# Fitting a nanobody to holo-[acyl-carrier-protein] synthase

This site on a Bacillota holo-[acyl-carrier-protein] synthase poses a mixed chemical problem. Its helices place greasy side chains beside charged ones, while a neighbouring loop offers both nonpolar surface and backbone groups available for hydrogen bonds.

Target sequence: MPTIGCDLVQIDRMQNVQGIAKRLLSPKEYSQFQELHGQRQKEFLAGRFAAREAIVKALPIPVAYSEIEVDPKDVIHYQGYQIQVSISHDGPFAMAVAIACKEESVCE

Starting nanobody: QVQLQESGGGLVQPGGSLRLSCAASGFTVSDHDVSWVRQAPGEGREWVSTIKEDGGRTYYADSVKGRFTIARDNVKNTLYLLMDSLKSDDTAVYYCARRNSGFFPDYYWGQGTQVTVSS

Computed backbone of the complex, before any changes:
Amino acid sequence: MPTIGCDLVQIDRMQNVQGIAKRLLSPKEYSQFQELHGQRQKEFLAGRFAAREAIVKALPIPVAYSEIEVDPKDVIHYQGYQIQVSISHDGPFAMAVAIACKEESVCE
Amino acid sequence: QVQLQESGGGLVQPGGSLRLSCAASGFTVSDHDVSWVRQAPGEGREWVSTIKEDGGRTYYADSVKGRFTIARDNVKNTLYLLMDSLKSDDTAVYYCARRNSGFFPDYYWGQGTQVTVSS
Repeated sequence: MPTIGCDLVQIDRMQNVQGIAKRLLSPKEYSQFQELHGQRQKEFLAGRFAAREAIVKALPIPVAYSEIEVDPKDVIHYQGYQIQVSISHDGPFAMAVAIACKEESVCE
Repeated sequence: QVQLQESGGGLVQPGGSLRLSCAASGFTVSDHDVSWVRQAPGEGREWVSTIKEDGGRTYYADSVKGRFTIARDNVKNTLYLLMDSLKSDDTAVYYCARRNSGFFPDYYWGQGTQVTVSS
């Protein structure tokens, strides 16, 4: 049985963008972040934070944000769960939706 | 200051029962997802059960499903784990845990309470 979570984040909440990105993002995500500039970095960071918040809402287990590598183009595997995330931005907001189910379950 | 204090552990025979308590201070238990996690000797931490803030939905690891019940008492601000049909594999230190807020959440943990199931 899949579960769902979502989160909406104000992009301007991303103060100290360089410091937050360095500590929040996986190495792969951080590389992607470094290819962006200005407002795009804030948007990216807000989206990846929203994704983690959505994942927390979808999962019954404790979640460590630094242990998750968010990839909207692929299935995320975390402690026996398969997770798919979609991220969107509009105006001052970033939004993410997460769908999760156990690895040996119907998420395919 | 958020604090969690577990109690109720002890020595019990296989098939026995225990009730663990987690007294919370510095936050309201119904406003957060709160979990039980255990750690057996020489092993990593294993998630046991969670009660979600929204609607109070409960979830259990397959290894304890049908035997353990998570509950909360909002008046006493306390989380419980009712453990029935205990097995030797349930021997562990049991912790309650709550995620802190912010961009870099860690978990608040208690000191743990020892449960020993001995044949």

All structures and binding effects here are computed, not measured. Numbering runs sequentially along each chain, without an antibody scheme.

Initially, the binder's framework and CDR2 meet the target loop around Pro60, while CDR3 spans that loop and the helices. Each variant mutates the baseline, meaning the best binder so far.

## 1. Thr50→Ile and Phe103→Tyr

Put simply, Thr50→Ile with Phe103→Tyr is predicted to make the binder stick far less tightly. In the baseline, CDR2's Thr50 hydrogen-bonds to the target's Pro60 backbone, and CDR3's Phe103 rests against target Arg13, Met14, Ile20 and Phe49. The variant cannot be placed reliably. Removing one hydroxyl or burying another could be responsible.

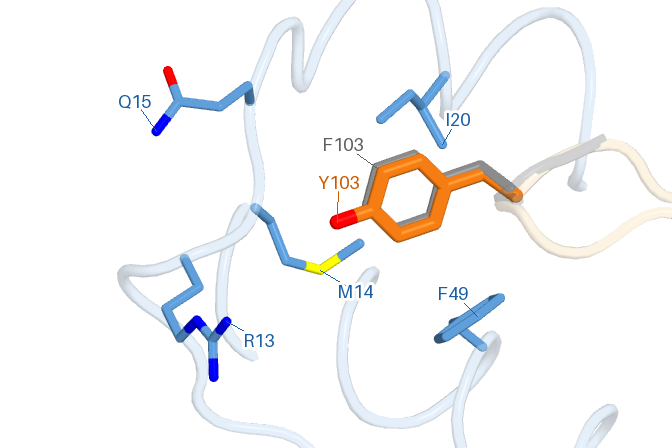
Phe103→Tyr, with the old side chain gray, the new one orange, and target residues including Met14, Ile20 and Phe49 blue. The close-ups each come from a single predicted structure, whose polar contacts are dashed; a bond that most other predictions lack is treated as absent in the text.

## 2. Arg57→Gly and Phe104→Ser

Compared with the baseline, the binder carrying Arg57→Gly and Phe104→Ser shows essentially unchanged predicted affinity, and is not kept. CDR2 position 57 makes no lasting contact either way. Phe104 lies against target Ile20, Arg23 and Leu24, whereas serine touches only Arg23 but bonds to its backbone, perhaps offsetting the lost packing.

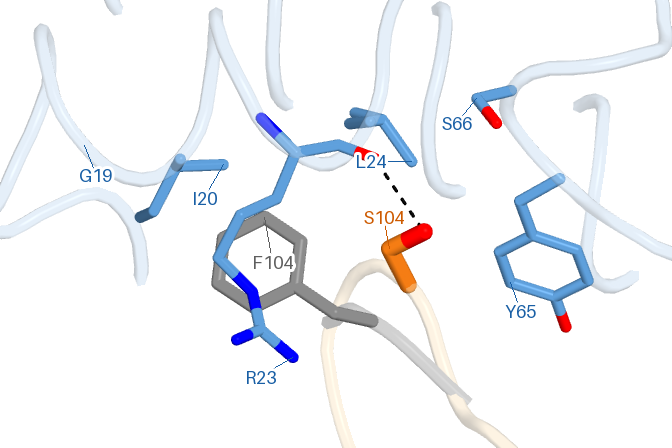
Phe104→Ser beside target Ile20, Arg23 and Leu24.

## 3. Arg99→Gln and Tyr107→Asn

Against the baseline, the Arg99→Gln, Tyr107→Asn variant wins on predicted affinity, and both CDR3 mutations carry forward. Position 99 trades a salt bridge to target Glu53 and a hydrogen bond to Tyr65 for packing and a backbone hydrogen bond at Val63, while still touching Val56. Asn107 keeps tyrosine's bond to the target's Val63 backbone but sheds its packing. The comparison cannot apportion the gain.

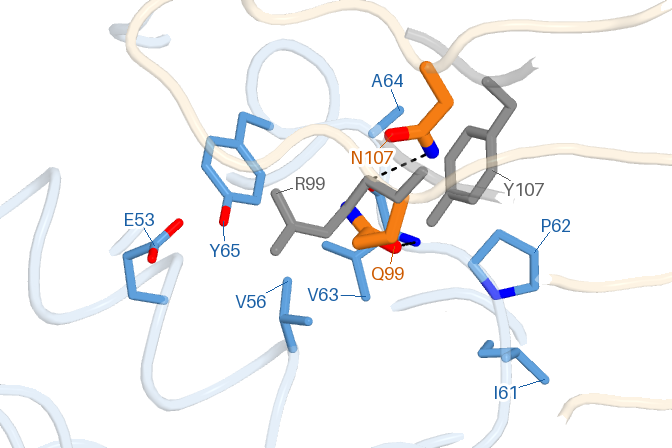
Arg99→Gln and Tyr107→Asn near target Glu53, Val56 and Val63.

## 4. Ser101→Tyr and Gly102→Ile

Together, Ser101→Tyr and Gly102→Ile loosen the modelled grip. Tyr101 leans on target Glu53, which serine only grazes, and Ile102 remains marginal against target Phe49. However, binder Phe103 loses Phe49 and binder Asn107 loses its hydrogen bond, suggesting that the added bulk displaces CDR3.

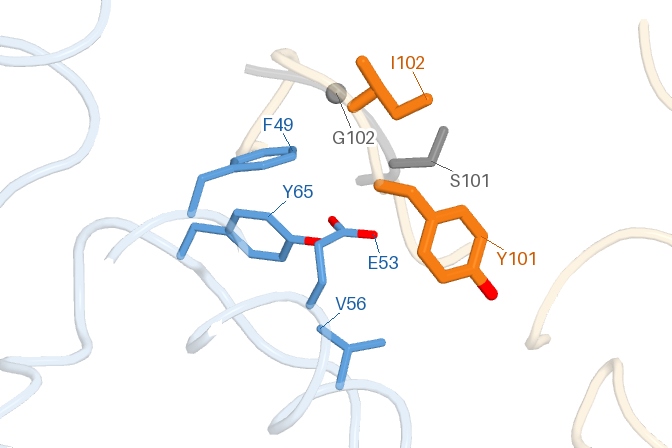
Ser101→Tyr and Gly102→Ile near target Phe49 and Glu53.

## 5. Pro105→Gly

Relative to the baseline, Pro105→Gly brings a large loss of predicted affinity. This CDR3 proline sits against target Arg23 and Ser66, and its backbone bonds to that of Tyr65. The variant has no dependable pose, but glycine's flexibility may undo this arrangement.

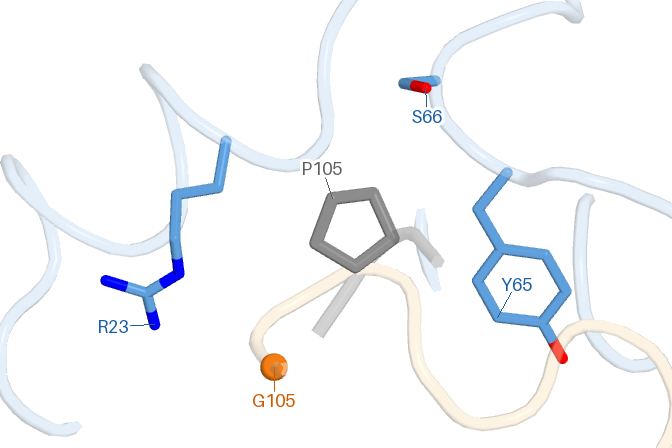
Pro105→Gly laid onto the baseline pose, beside target Arg23, Tyr65 and Ser66.

## 6. Thr50→Trp and Asn107→Tyr

The Thr50→Trp, Asn107→Tyr variant loses heavily on computed affinity. Both original side chains are small and bond to the target's loop backbone, at Pro60 and Val63 respectively. Aromatic rings may crowd that loop, though no trustworthy pose shows this.

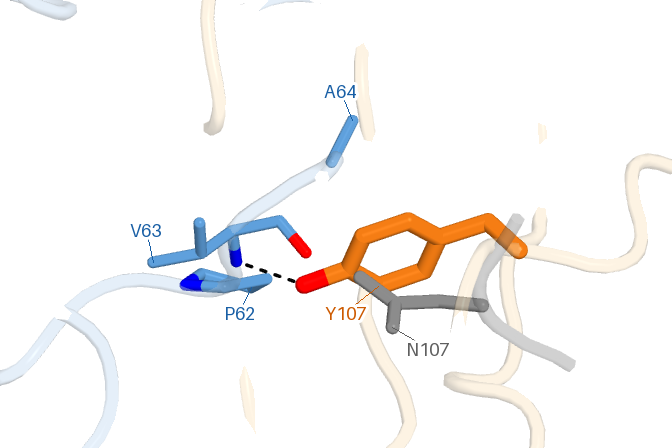
Asn107→Tyr beside target Pro62, Val63 and Ala64.

## 7. Ser30→Gly and Asn107→Tyr

With Ser30→Gly and Asn107→Tyr, the binder is expected to hold much less tightly. CDR1 position 30 has no stable contact before or after. Tyr107 covers target Pro62, Val63 and Ala64 but lacks asparagine's hydrogen bond. Binder Asp106 also gains contacts, so a busier interface need not be a better one.

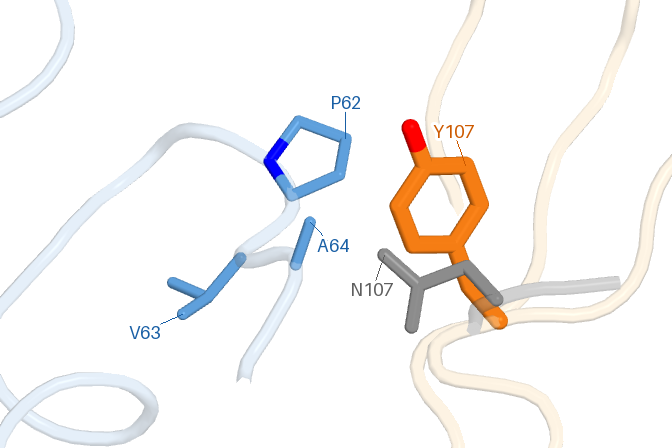
Asn107→Tyr with target residues Pro62 to Ala64.

## 8. Ser101→Gly and Asn107→Tyr

Compared with the baseline, the binder carrying Ser101→Gly and Asn107→Tyr shows a steep fall in predicted affinity. Ser101 only brushes target Glu53, whereas Asn107 bonds to the target loop. The recurring tyrosine is the likelier cause, but the variant's placement is too uncertain to interpret.

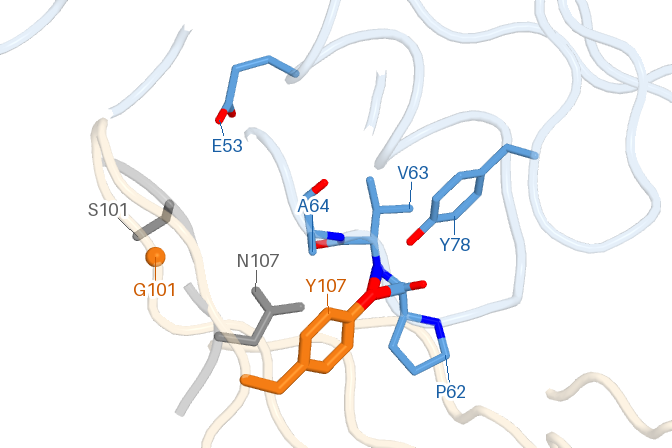
Asn107→Tyr and Ser101→Gly with target Glu53, Pro62, Val63 and Ala64.

## 9. Phe103→Ile

Against the baseline, the Phe103→Ile variant loses on predicted affinity. Both side chains contact target Met14, Ile20 and Phe49, so the partners alone do not explain it. A broad, flat ring probably covers this nonpolar patch better than a smaller, branched chain.

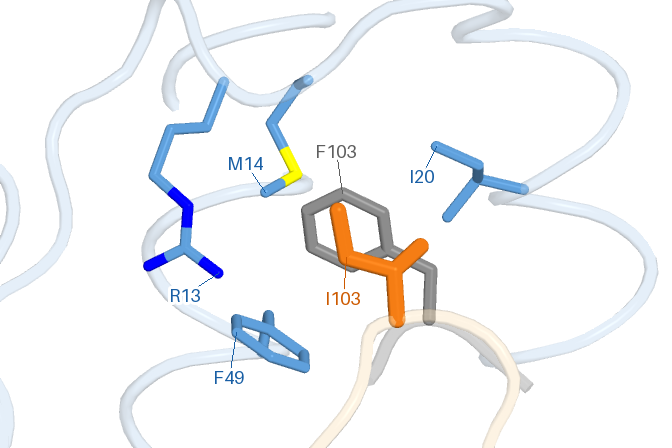
Phe103→Ile among target Arg13, Met14, Ile20 and Phe49.

## 10. Asn107→Tyr

Put simply, Asn107→Tyr alone makes the modelled binding far weaker. The hydrogen bond to the target's Val63 backbone gives way to packing against Val63 and Ala64, and binder Lys65 approaches the like-charged target Lys102. This mutation could by itself account for the losses in variants 6 to 8.

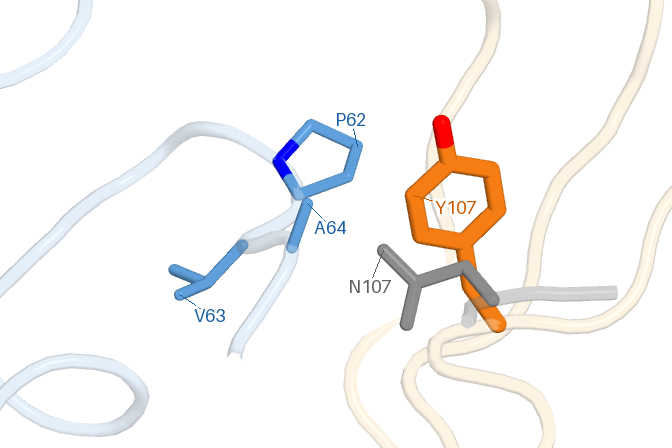
Asn107→Tyr next to target Pro62, Val63 and Ala64.

## 11. Asn100→Glu and Pro105→Ala

Relative to the baseline, Asn100→Glu with Pro105→Ala gives a large drop in computed affinity. Asn100 only skims target Tyr65, while Pro105 is well engaged. No reliable pose emerges. Losing proline's rigidity would fit variant 5, although the new charge may also matter.

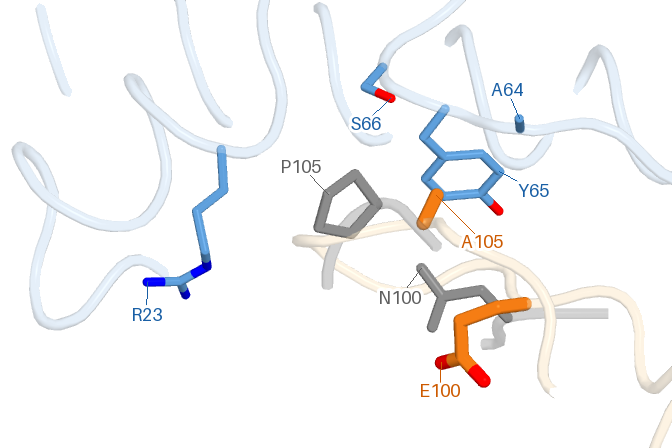
Pro105→Ala and Asn100→Glu laid onto the baseline pose, near target Arg23, Tyr65 and Ser66.

## 12. Gln99→Arg and Pro105→Gly

The Gln99→Arg, Pro105→Gly variant loses by a wide margin on predicted affinity. Arg99 recovers its salt bridge to target Glu53, and binder Asp106 pairs with target Arg23. Yet Gly105 hardly reaches the target, and positions 99 and 107 both lose their bonds to its Val63 backbone. The charge pairs apparently cannot compensate.

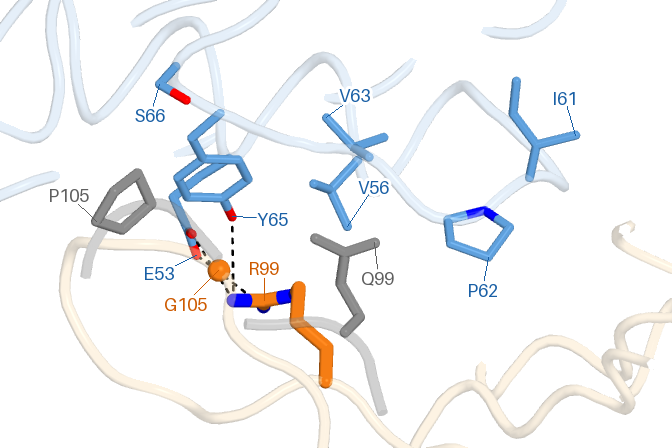
Gln99→Arg and Pro105→Gly near target Glu53, Val63 and Tyr65.

## 13. Gly102→Asn and Phe104→Met

With Gly102→Asn and Phe104→Met, the binder is predicted to stick about as before, and neither is kept. Position 102 stays at the fringe of target Phe49 and Tyr65. Phe104 has no persistent contact in this baseline and methionine merely grazes target Tyr65, so little is gained or lost.

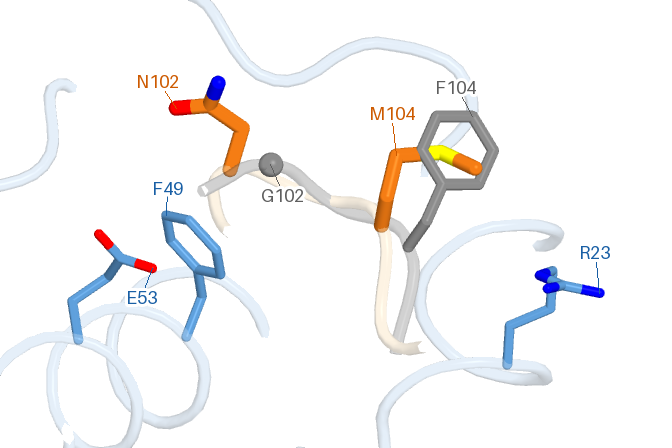
Gly102→Asn and Phe104→Met with target Arg23, Phe49 and Glu53.

## 14. Gln99→Phe and Asn107→Tyr

Compared with the baseline, the binder carrying Gln99→Phe and Asn107→Tyr shows much lower modelled affinity. Phe99 meets target Val56 and Tyr65 but abandons Val63. Tyr107 lies along the target loop and bonds to its backbone at Val63 and Ala64, so a missing hydrogen bond at 107 cannot explain this loss.

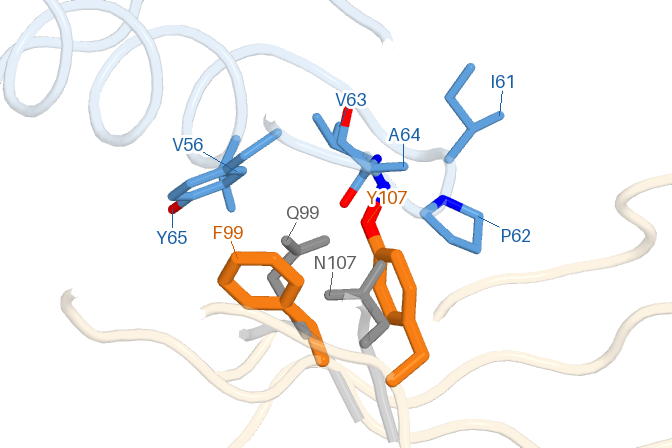
Gln99→Phe and Asn107→Tyr near target Val56, Val63, Ala64 and Tyr65.

## 15. Phe103→Thr and Asn107→Arg

Against the baseline, the Phe103→Thr, Asn107→Arg variant loses on expected affinity. The short threonine gives up target Met14 and Ile20 and scarcely reaches Phe49. Arg107 touches target Ala64 without bonding to Val63. Either change could contribute.

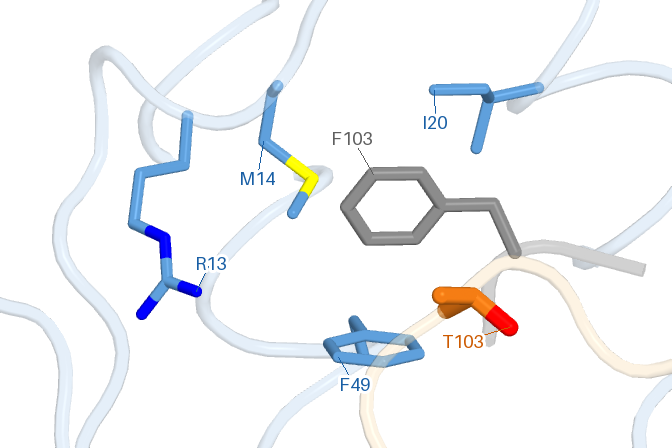
Phe103→Thr facing target Met14, Ile20 and Phe49.

## 16. Asn107→Ile

Put simply, Asn107→Ile is predicted to make the binder stick more tightly, and it joins the baseline. Isoleucine forgoes the hydrogen bond and nestles against target Pro62, Val63 and Ala64, while binder Asp106 engages target Ala64 and Tyr65. Tyrosine makes similar contacts in variant 7, so the difference probably lies in isoleucine's compact shape.

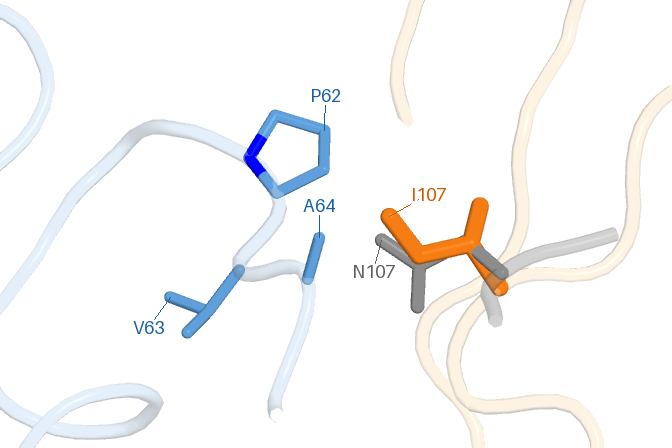
Asn107→Ile beside target Pro62, Val63 and Ala64.

## 17. Phe103→Trp and Pro105→Gly

Relative to the baseline, Phe103→Trp with Pro105→Gly brings a gain in predicted affinity, and both carry forward. The larger indole retains target Met14, Ile20 and Phe49 and adds Arg13. Binder Asp106 gains a salt bridge to target Arg23, giving up Ala64 and its bond to Tyr65. Pro105 has already lost steady contact in the Ile107 baseline, which may explain why glycine, itself only grazing the target, is now tolerated. Neither mutation can be credited alone.

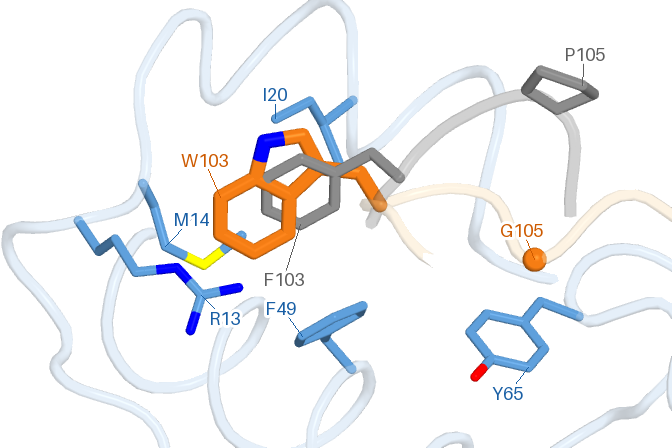
Phe103→Trp and Pro105→Gly with target Arg13, Met14, Ile20, Phe49 and Tyr65.

## 18. Trp103→Phe and Ile107→Tyr

Against the baseline, the Trp103→Phe, Ile107→Tyr variant loses on predicted affinity. Phenylalanine keeps tryptophan's partners with a smaller ring. Tyr107 bonds to the target's Val63 backbone but rests only on Pro62, and binder Gln99 loses its hold on target Val63. Reduced coverage at either position may be responsible.

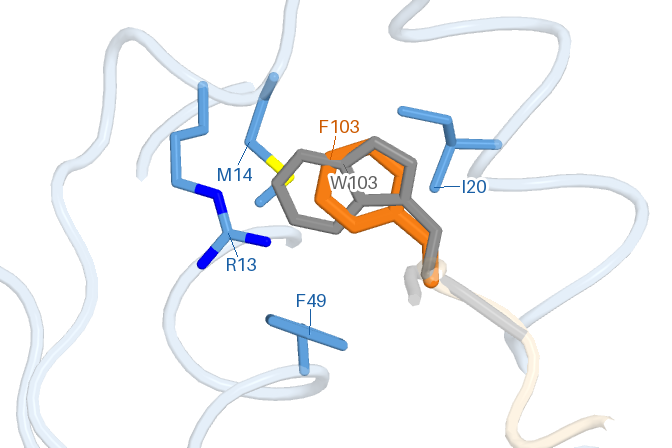
Trp103→Phe among target Arg13, Met14, Ile20 and Phe49.

## What the predictions favor

The best design is variant 17, carrying Arg99→Gln, Phe103→Trp, Pro105→Gly and Tyr107→Ile. Its predicted binding is far better than the start's, and its interface is modelled with moderate confidence.

Final nanobody: QVQLQESGGGLVQPGGSLRLSCAASGFTVSDHDVSWVRQAPGEGREWVSTIKEDGGRTYYADSVKGRFTIARDNVKNTLYLLMDSLKSDDTAVYYCARQNSGWFGDIYWGQGTQVTVSS

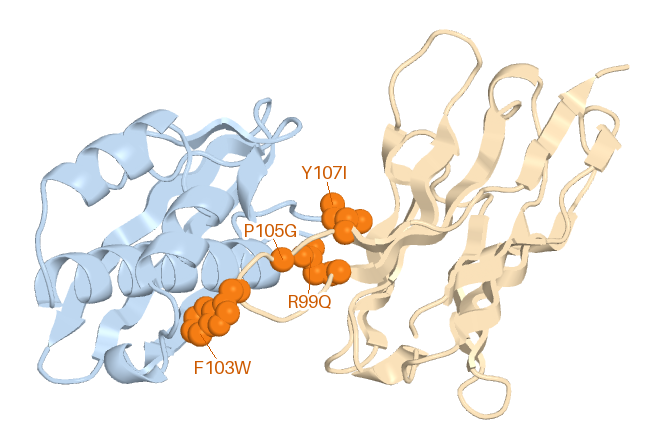
The final complex, with the target pale blue, the binder pale orange and side chains that differ from the start as orange spheres.

The predictions favor a large aromatic at binder position 103, covering the target's Met14, Ile20 and Phe49, and a compact hydrophobe at 107, against the target loop from Pro62 to Ala64. They retain a neutral hydrogen-bonding glutamine at 99, though its separate contribution is unresolved.

Around these, binder Ser35, Trp47 and Tyr59 cradle the target loop, while Thr50 and Lys52 bond to target backbone. Binder Asp62 and Asp106 pair with target Lys102 and Arg23 respectively. Position 104 appears permissive.

The predictions disfavor tyrosine at 107, smaller side chains at 103, and added bulk at 101 and 102 together. Replacing Thr50 looks risky, although it is never tested alone. Proline at 105 appears worth keeping while it contacts the target, so that position needs judging afresh whenever its neighbours change.